Side-chain swaps in a minibinder against a Burkholderiales response regulatory protein

The target was a response regulatory domain-containing protein from Burkholderiales.

Target sequence: MDKSTLPGAEPALDPYWLNATTGGVGVDAPEPDHQGASPSQRQAQVLLVEDNHINQVVALEFLALMGVHARLAKNGLEALVACAEAAPDLVLMDIQMPGMDGLECARRLRAQQREGKLPPFPILALTAHALDADVAASLDAGMDEHLTKPLDFVALRTRLQRWLKLPPAN

Starting binder sequence: GVEEEFDAALAYQRRLFRELERVLESGSPSQARDLKAVSQLIRANLVRLEILERERQRERRRRGGPQ

Predicted structure:
Amino acid sequence: MDKSTLPGAEPALDPYWLNATTGGVGVDAPEPDHQGASPSQRQAQVLLVEDNHINQVVALEFLALMGVHARLAKNGLEALVACAEAAPDLVLMDIQMPGMDGLECARRLRAQQREGKLPPFPILALTAHALDADVAASLDAGMDEHLTKPLDFVALRTRLQRWLKLPPAN
Amino acid sequence: GVEEEFDAALAYQRRLFRELERVLESGSPSQARDLKAVSQLIRANLVRLEILERERQRERRRRGGPQ
Repeated sequence: MDKSTLPGAEPALDPYWLNATTGGVGVDAPEPDHQGASPSQRQAQVLLVEDNHINQVVALEFLALMGVHARLAKNGLEALVACAEAAPDLVLMDIQMPGMDGLECARRLRAQQREGKLPPFPILALTAHALDADVAASLDAGMDEHLTKPLDFVALRTRLQRWLKLPPAN
Repeated sequence: GVEEEFDAALAYQRRLFRELERVLESGSPSQARDLKAVSQLIRANLVRLEILERERQRERRRRGGPQ
């Protein structure tokens, strides 16, 4: 399950790694090889990295309402282990955590991606404030976007839809 | 006390999540507005929960009950 061979630096349009970008395109989104999810579509897999219990509960409930399967890592070391066990489709990463902070965790994940050990999933930063220095640090660490805490459901759903194909609500 | 207030805030949060789910399933023309309104209530209650959690932890430390 882990370490499926992912194309390294950008083969020409690998549909396995860019399914979120094919949200309107042909049938390059093959069904997953095994079907833990319903027959219609594979459930998106998100890793939430967050150490605060109350923020964990809110974010996990939001993700569940969007039809996303979420795993939780309570710190950067747990996140590295979780990604090695099964690569997520996207990581939500709190920047300010005790111990290994989210910036260092992102740098290590990006290093593993450059080495071909992980697929190039997006990493979205969670920040308490959208200060220019925090945003710049997150980009320098290789994160793709940022969201401010406390999380807003509509803002979170909008950002996830840029990167993931979310199942229809019903 | 603080414990009762925290429990009440958690119960309110669960009700707000149920309301969010109901709005998501409704398909009504007001869905976008209602999602924003419920999401704002959830955010405000999250701030309240964080304050109450800090007060709970502070009271635990004062009573000398680490663990």

All structures and outcomes here were computed, so statements about binding describe the quality of a predicted interface and rest on no experiment.

In round 1, swapping L to I at position 20 of the binder was predicted to diminish binding. L20, on the first helix, had rested against the target's hydrophobic F62, L65 and F153, whereas the variant could not be placed reliably on the target. Isoleucine is as greasy as leucine but branches nearer the backbone, so shape may have mattered here. The starting design remained the incumbent, the best so far and the basis for the next swap.

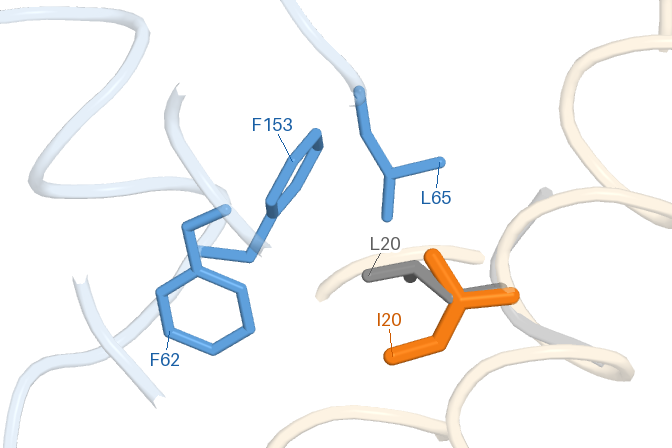
The L to I swap at binder position 20, with the old side chain in gray, the new one in orange and target residues F62, L65 and F153 in blue. Only one of the repeated predictions is pictured each time, with dashes for its possible hydrogen bonds; some don't hold up in repeat predictions, and the text doesn't count them.

Round 2 changed F to Y at position 17, which was also predicted to diminish binding and was dropped. This first-helix ring had lain against target V58, E61 and F62, and with tyrosine no dependable binding mode emerged. The added hydroxyl may have been costly to bury on a largely nonpolar surface.

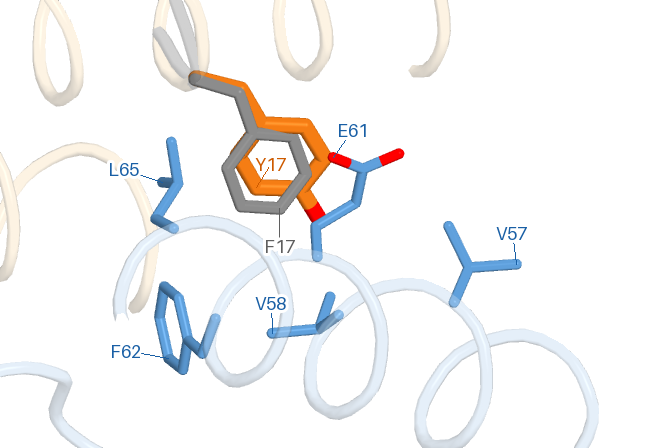
F to Y at binder position 17, with target V57, V58, E61, F62 and L65.

Round 3, E to L at position 50, was predicted to boost binding greatly. The glutamate, on the second helix, had only grazed target N52, I54 and N55, while leucine settled against I54 and N55. Covering I54 with a nonpolar side chain in place of a charged one probably explained the gain, which came despite the loss of a hydrogen bond from binder S39 to target D152. This variant became the incumbent.

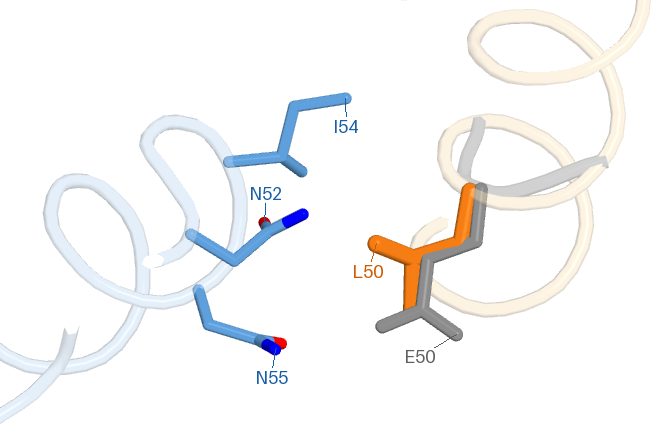
E to L at binder position 50, with target N52, I54 and N55.

In round 4, E to Y at position 53 was predicted to diminish binding sharply. Binder E53 had leaned on target I54 one helical turn beyond L50, and the tyrosine variant had no trustworthy placement. A rigid ring may have fitted this spot less well than the flexible glutamate, which was retained.

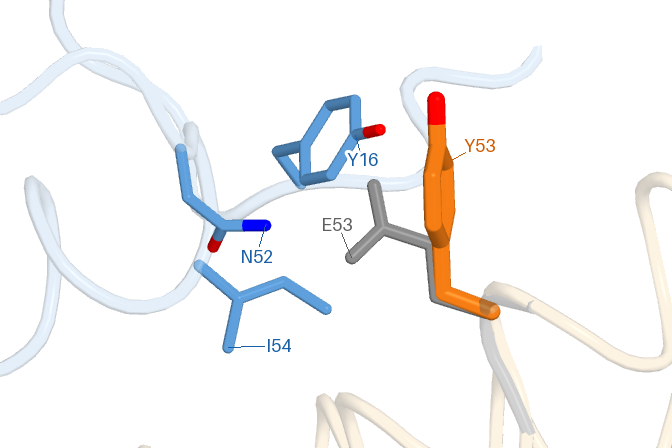
E to Y at binder position 53, with target Y16, N52 and I54.

Round 5 tried R to N at position 43, and predicted binding was greatly diminished. In the incumbent, this second-helix arginine lay along target P150 and hydrogen-bonded to its backbone. The variant gave no convincing complex, perhaps because asparagine was too short to do either job. The incumbent stood.

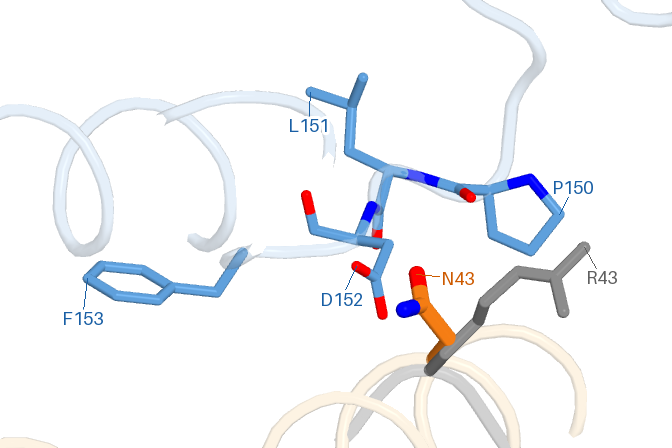
R to N at binder position 43, with target P150, L151, D152 and F153.

The swap in round 6, F to I at position 6, was predicted to diminish binding and was set aside. F6, early in the first helix, had reached target I54, but the smaller isoleucine found no lasting partner. The binder shifted, its L10 and Q13 leaving target W17 while its S39 regained the hydrogen bond to target D152. The ring's reach probably helped to hold this end in place.

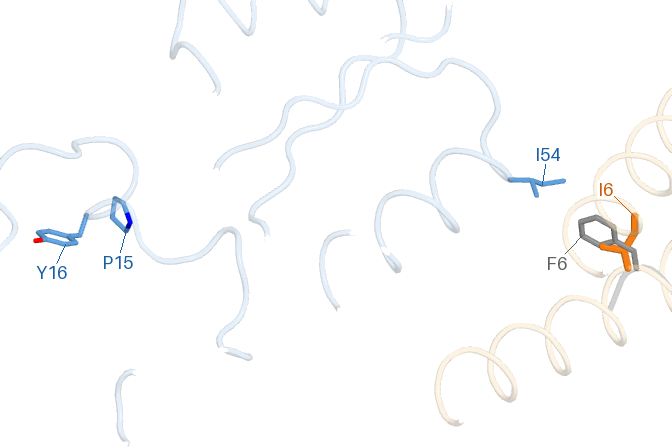
F to I at binder position 6, with target P15, Y16 and I54.

Round 7 changed L to S at position 35 and was predicted to diminish binding severely. The second-helix leucine had only brushed target F153, V154 and R157; serine brushed V154 alone, and binder S39 recovered its bond to target D152. Such light contacts did not explain so large a loss, although serine's weaker preference for helices may have contributed. Leucine stayed.

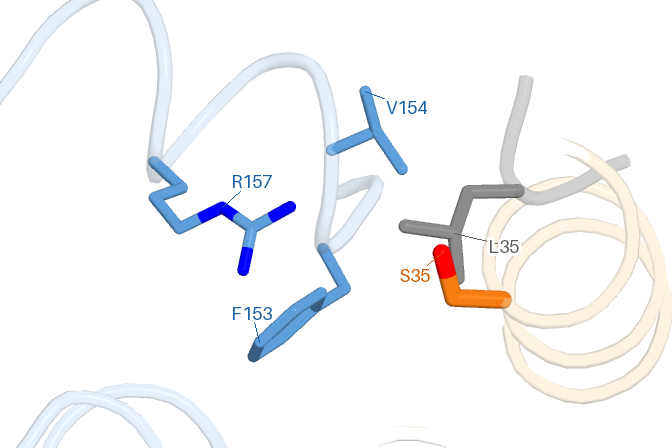
L to S at binder position 35, with target F153, V154 and R157.

In round 8, R to Y at position 14 was predicted to boost binding. The first-helix arginine had rested on target W17, whereas tyrosine merely skimmed target L13 and V57. The binder moved, restoring the bond from its S39 to target D152, while its L10 and Q13 lost target W17 and its F17 lost target F62. The benefit may have come from this repositioning as a whole, since no single contact accounted for it. The new incumbent carried both Y14 and L50.

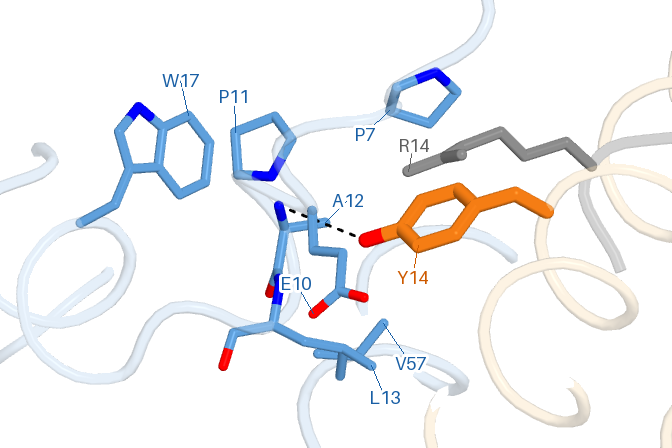
R to Y at binder position 14, with target residues including L13, W17 and V57.

Round 9, E to D at position 21, was predicted to diminish binding greatly and was not kept. E21, on the binder's first helix, had lain against target L65, and the aspartate variant could not be positioned with confidence. The charge was unchanged, which suggested that the shorter chain or its poorer fit to a helix was responsible.

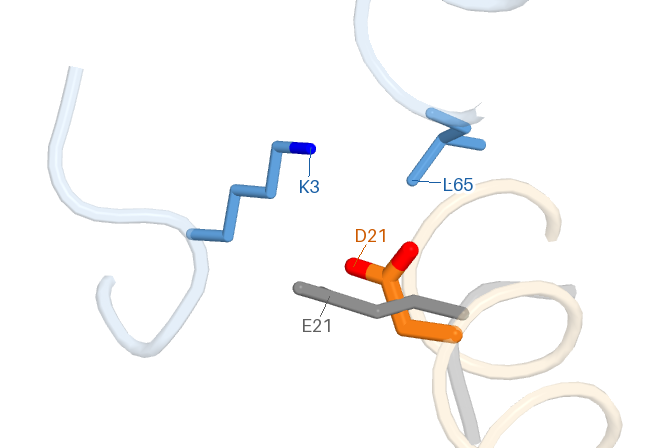
E to D at binder position 21, with target K3 and L65.

With S to E at position 39 in round 10, predicted binding was diminished. This second-helix serine had hydrogen-bonded to target D152 and to the backbone of target F153. Glutamate kept the backbone bond and pressed against both residues, but brought its negative charge close to that of D152. The binder shifted, and its V47 came away from target P150. Repulsion and added bulk were plausible causes, and serine was retained.

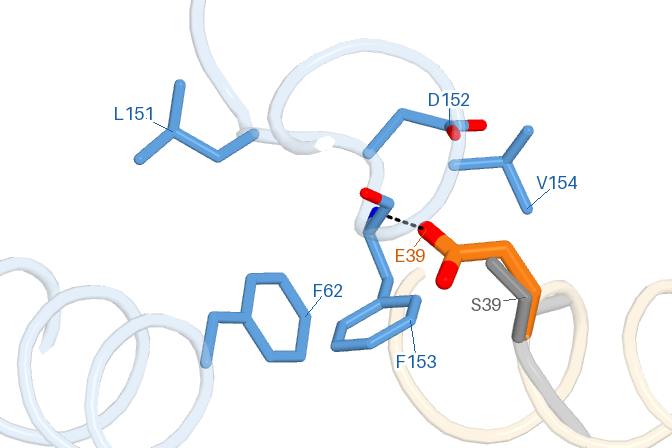
S to E at binder position 39, with target F62, L151, D152, F153 and V154.

Round 11 swapped L to Y at position 20, which was predicted to diminish binding steeply. Leucine's fit among target F62, L65 and F153 gave way to a complex with no reliable arrangement. Taken with round 1, this suggested a site that suited leucine's shape better than either a differently branched chain or a large polar ring. The incumbent was unchanged.

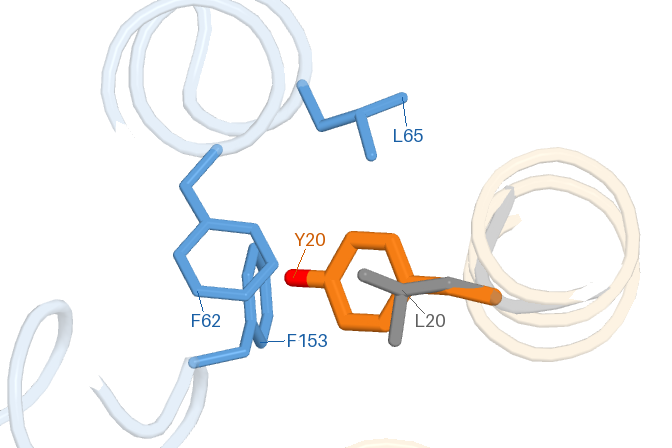
L to Y at binder position 20, with target F62, L65 and F153.

In round 12, S to K at position 39 was predicted to diminish binding greatly and was discarded. Lysine might have been expected to pair with target D152, yet in place of serine's bonds to D152 and F153 there was no credible binding mode. Long side chains of both charges had now fared worse, so small size probably mattered more here than charge.

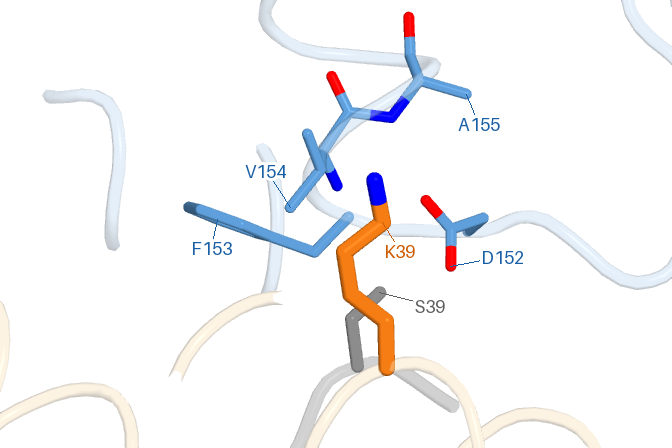
S to K at binder position 39, with target D152, F153, V154 and A155.

Round 13 tried E to N at position 53, and the prediction was for sharply diminished binding. Glutamate had touched target I54, while the asparagine variant lacked a dependable placement. That lone contact hardly explained the sensitivity, but both asparagine and tyrosine removed a charge and favor helices less than glutamate does. E53 stayed in the binder.

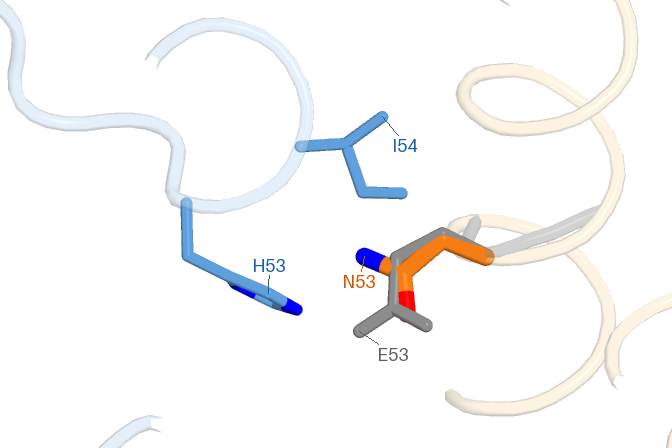
E to N at binder position 53, with target H53 and I54.

The round 14 swap, R to I at position 43, was predicted to diminish binding severely, leaving the incumbent in place. No convincing complex formed in the model. An isoleucine side chain cannot donate arginine's hydrogen bond to the backbone of target P150. Since polar asparagine had also fared badly, the position seemed to need length together with a donor group.

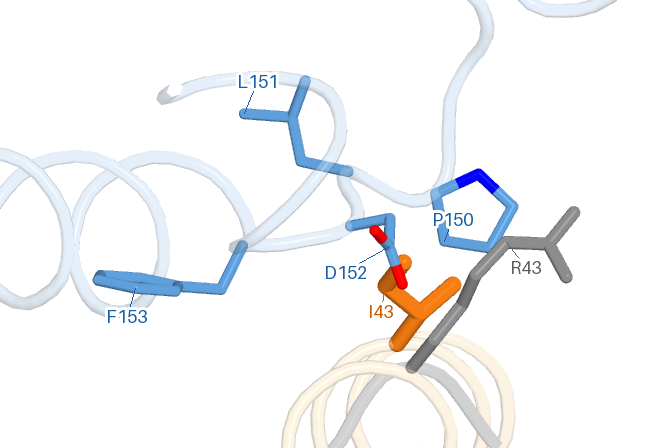
R to I at binder position 43, with target P150, L151, D152 and F153.

Round 15 changed D to Y at position 7, which was predicted to diminish binding greatly and was dropped. The first-helix aspartate had made no persistent contact with the target, yet the variant could not be placed reliably. The contacts offered no explanation.

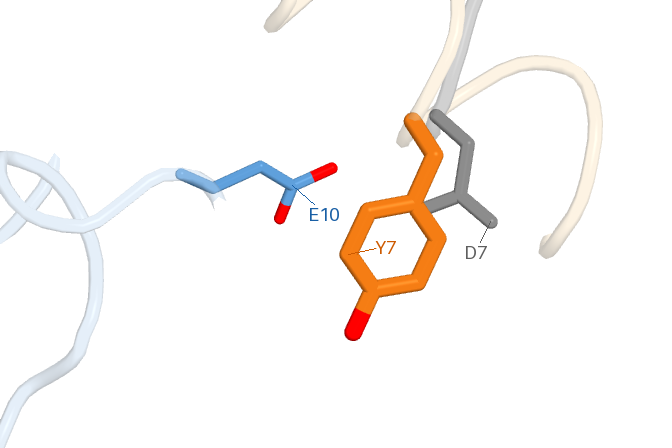
D to Y at binder position 7, with target E10.

In round 16, K to F at position 36 left predicted binding much diminished. The second-helix lysine had only just reached target V154, and phenylalanine gave no trustworthy arrangement. So slight a contact left the cause unclear, though a large nonpolar ring may have been ill suited to the interface rim. Lysine was kept.

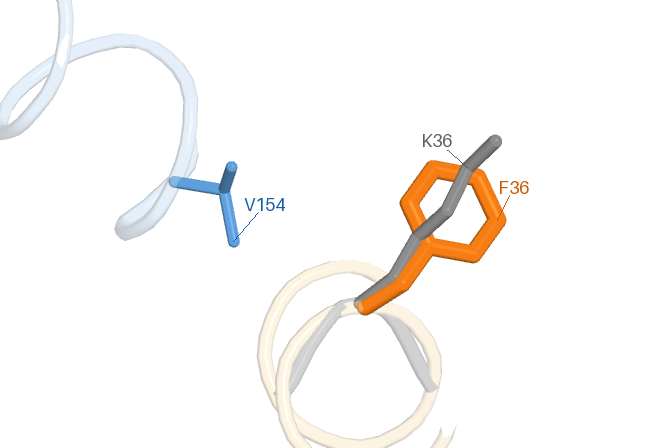
K to F at binder position 36, with target V154.

Round 17, L to H at position 46, was predicted to boost binding greatly. The second-helix leucine had sat against target I54, V58 and P150. Histidine kept V58 and P150, exchanged I54 for target N55, and formed a hydrogen bond with that asparagine. A backbone hydrogen bond also appeared between binder E25 and target N170. The ring probably suited this partly polar site because it could pack and hydrogen-bond at once. The variant became the incumbent.

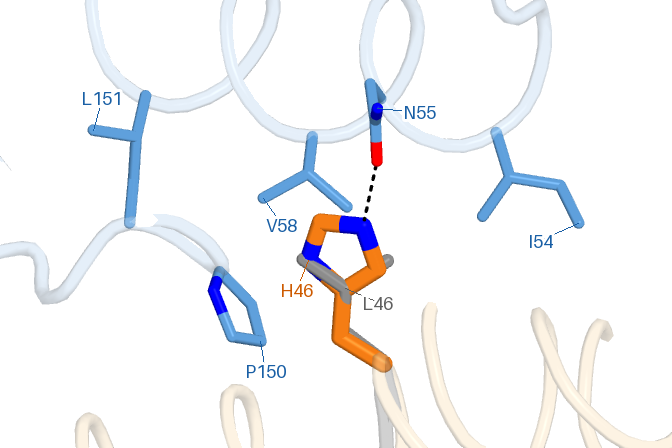
L to H at binder position 46, with target I54, N55, V58, P150 and L151.

The best design overall combined R to Y at position 14, L to H at position 46 and E to L at position 50. Its interface was modelled with confidence, and together the swaps were predicted to boost binding far beyond that of the start.

Final binder sequence: GVEEEFDAALAYQYRLFRELERVLESGSPSQARDLKAVSQLIRANHVRLLILERERQRERRRRGGPQ

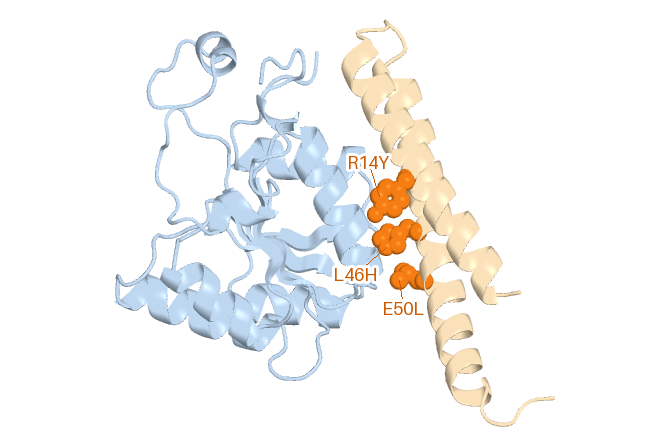
The whole final complex, with the target in pale blue, the binder in pale orange and the changed side chains Y14, H46 and L50 as orange spheres.

The predictions favored a binder that covered two hydrophobic areas of this target with closely fitting side chains. Around target I54 lay binder F6, L49, L50 and E53, with a ring preferred at position 6, leucine at 50 and glutamate at 53. Across target V58, F62, L65 and F153 lay binder F17, L20, E21, L24 and I42, with a ring lacking a hydroxyl preferred at 17, leucine at 20 and the longer acid at 21. Tyrosine was favored over arginine at binder position 14, apparently through an indirect effect.

Among polar contacts, the predictions favored a histidine at binder position 46 bonding to target N55, a long donor at 43 reaching the backbone of target P150, and a small serine at 39 near target D152. Binder R18 also formed a salt bridge with target E61, though no swap tested it. The changes to avoid were long charged side chains at 39, shorter ones at 21 and 43, serine at 35, and aromatic rings at 7, 20, 36 and 53. Having little contact with the target did not make a position safe to change.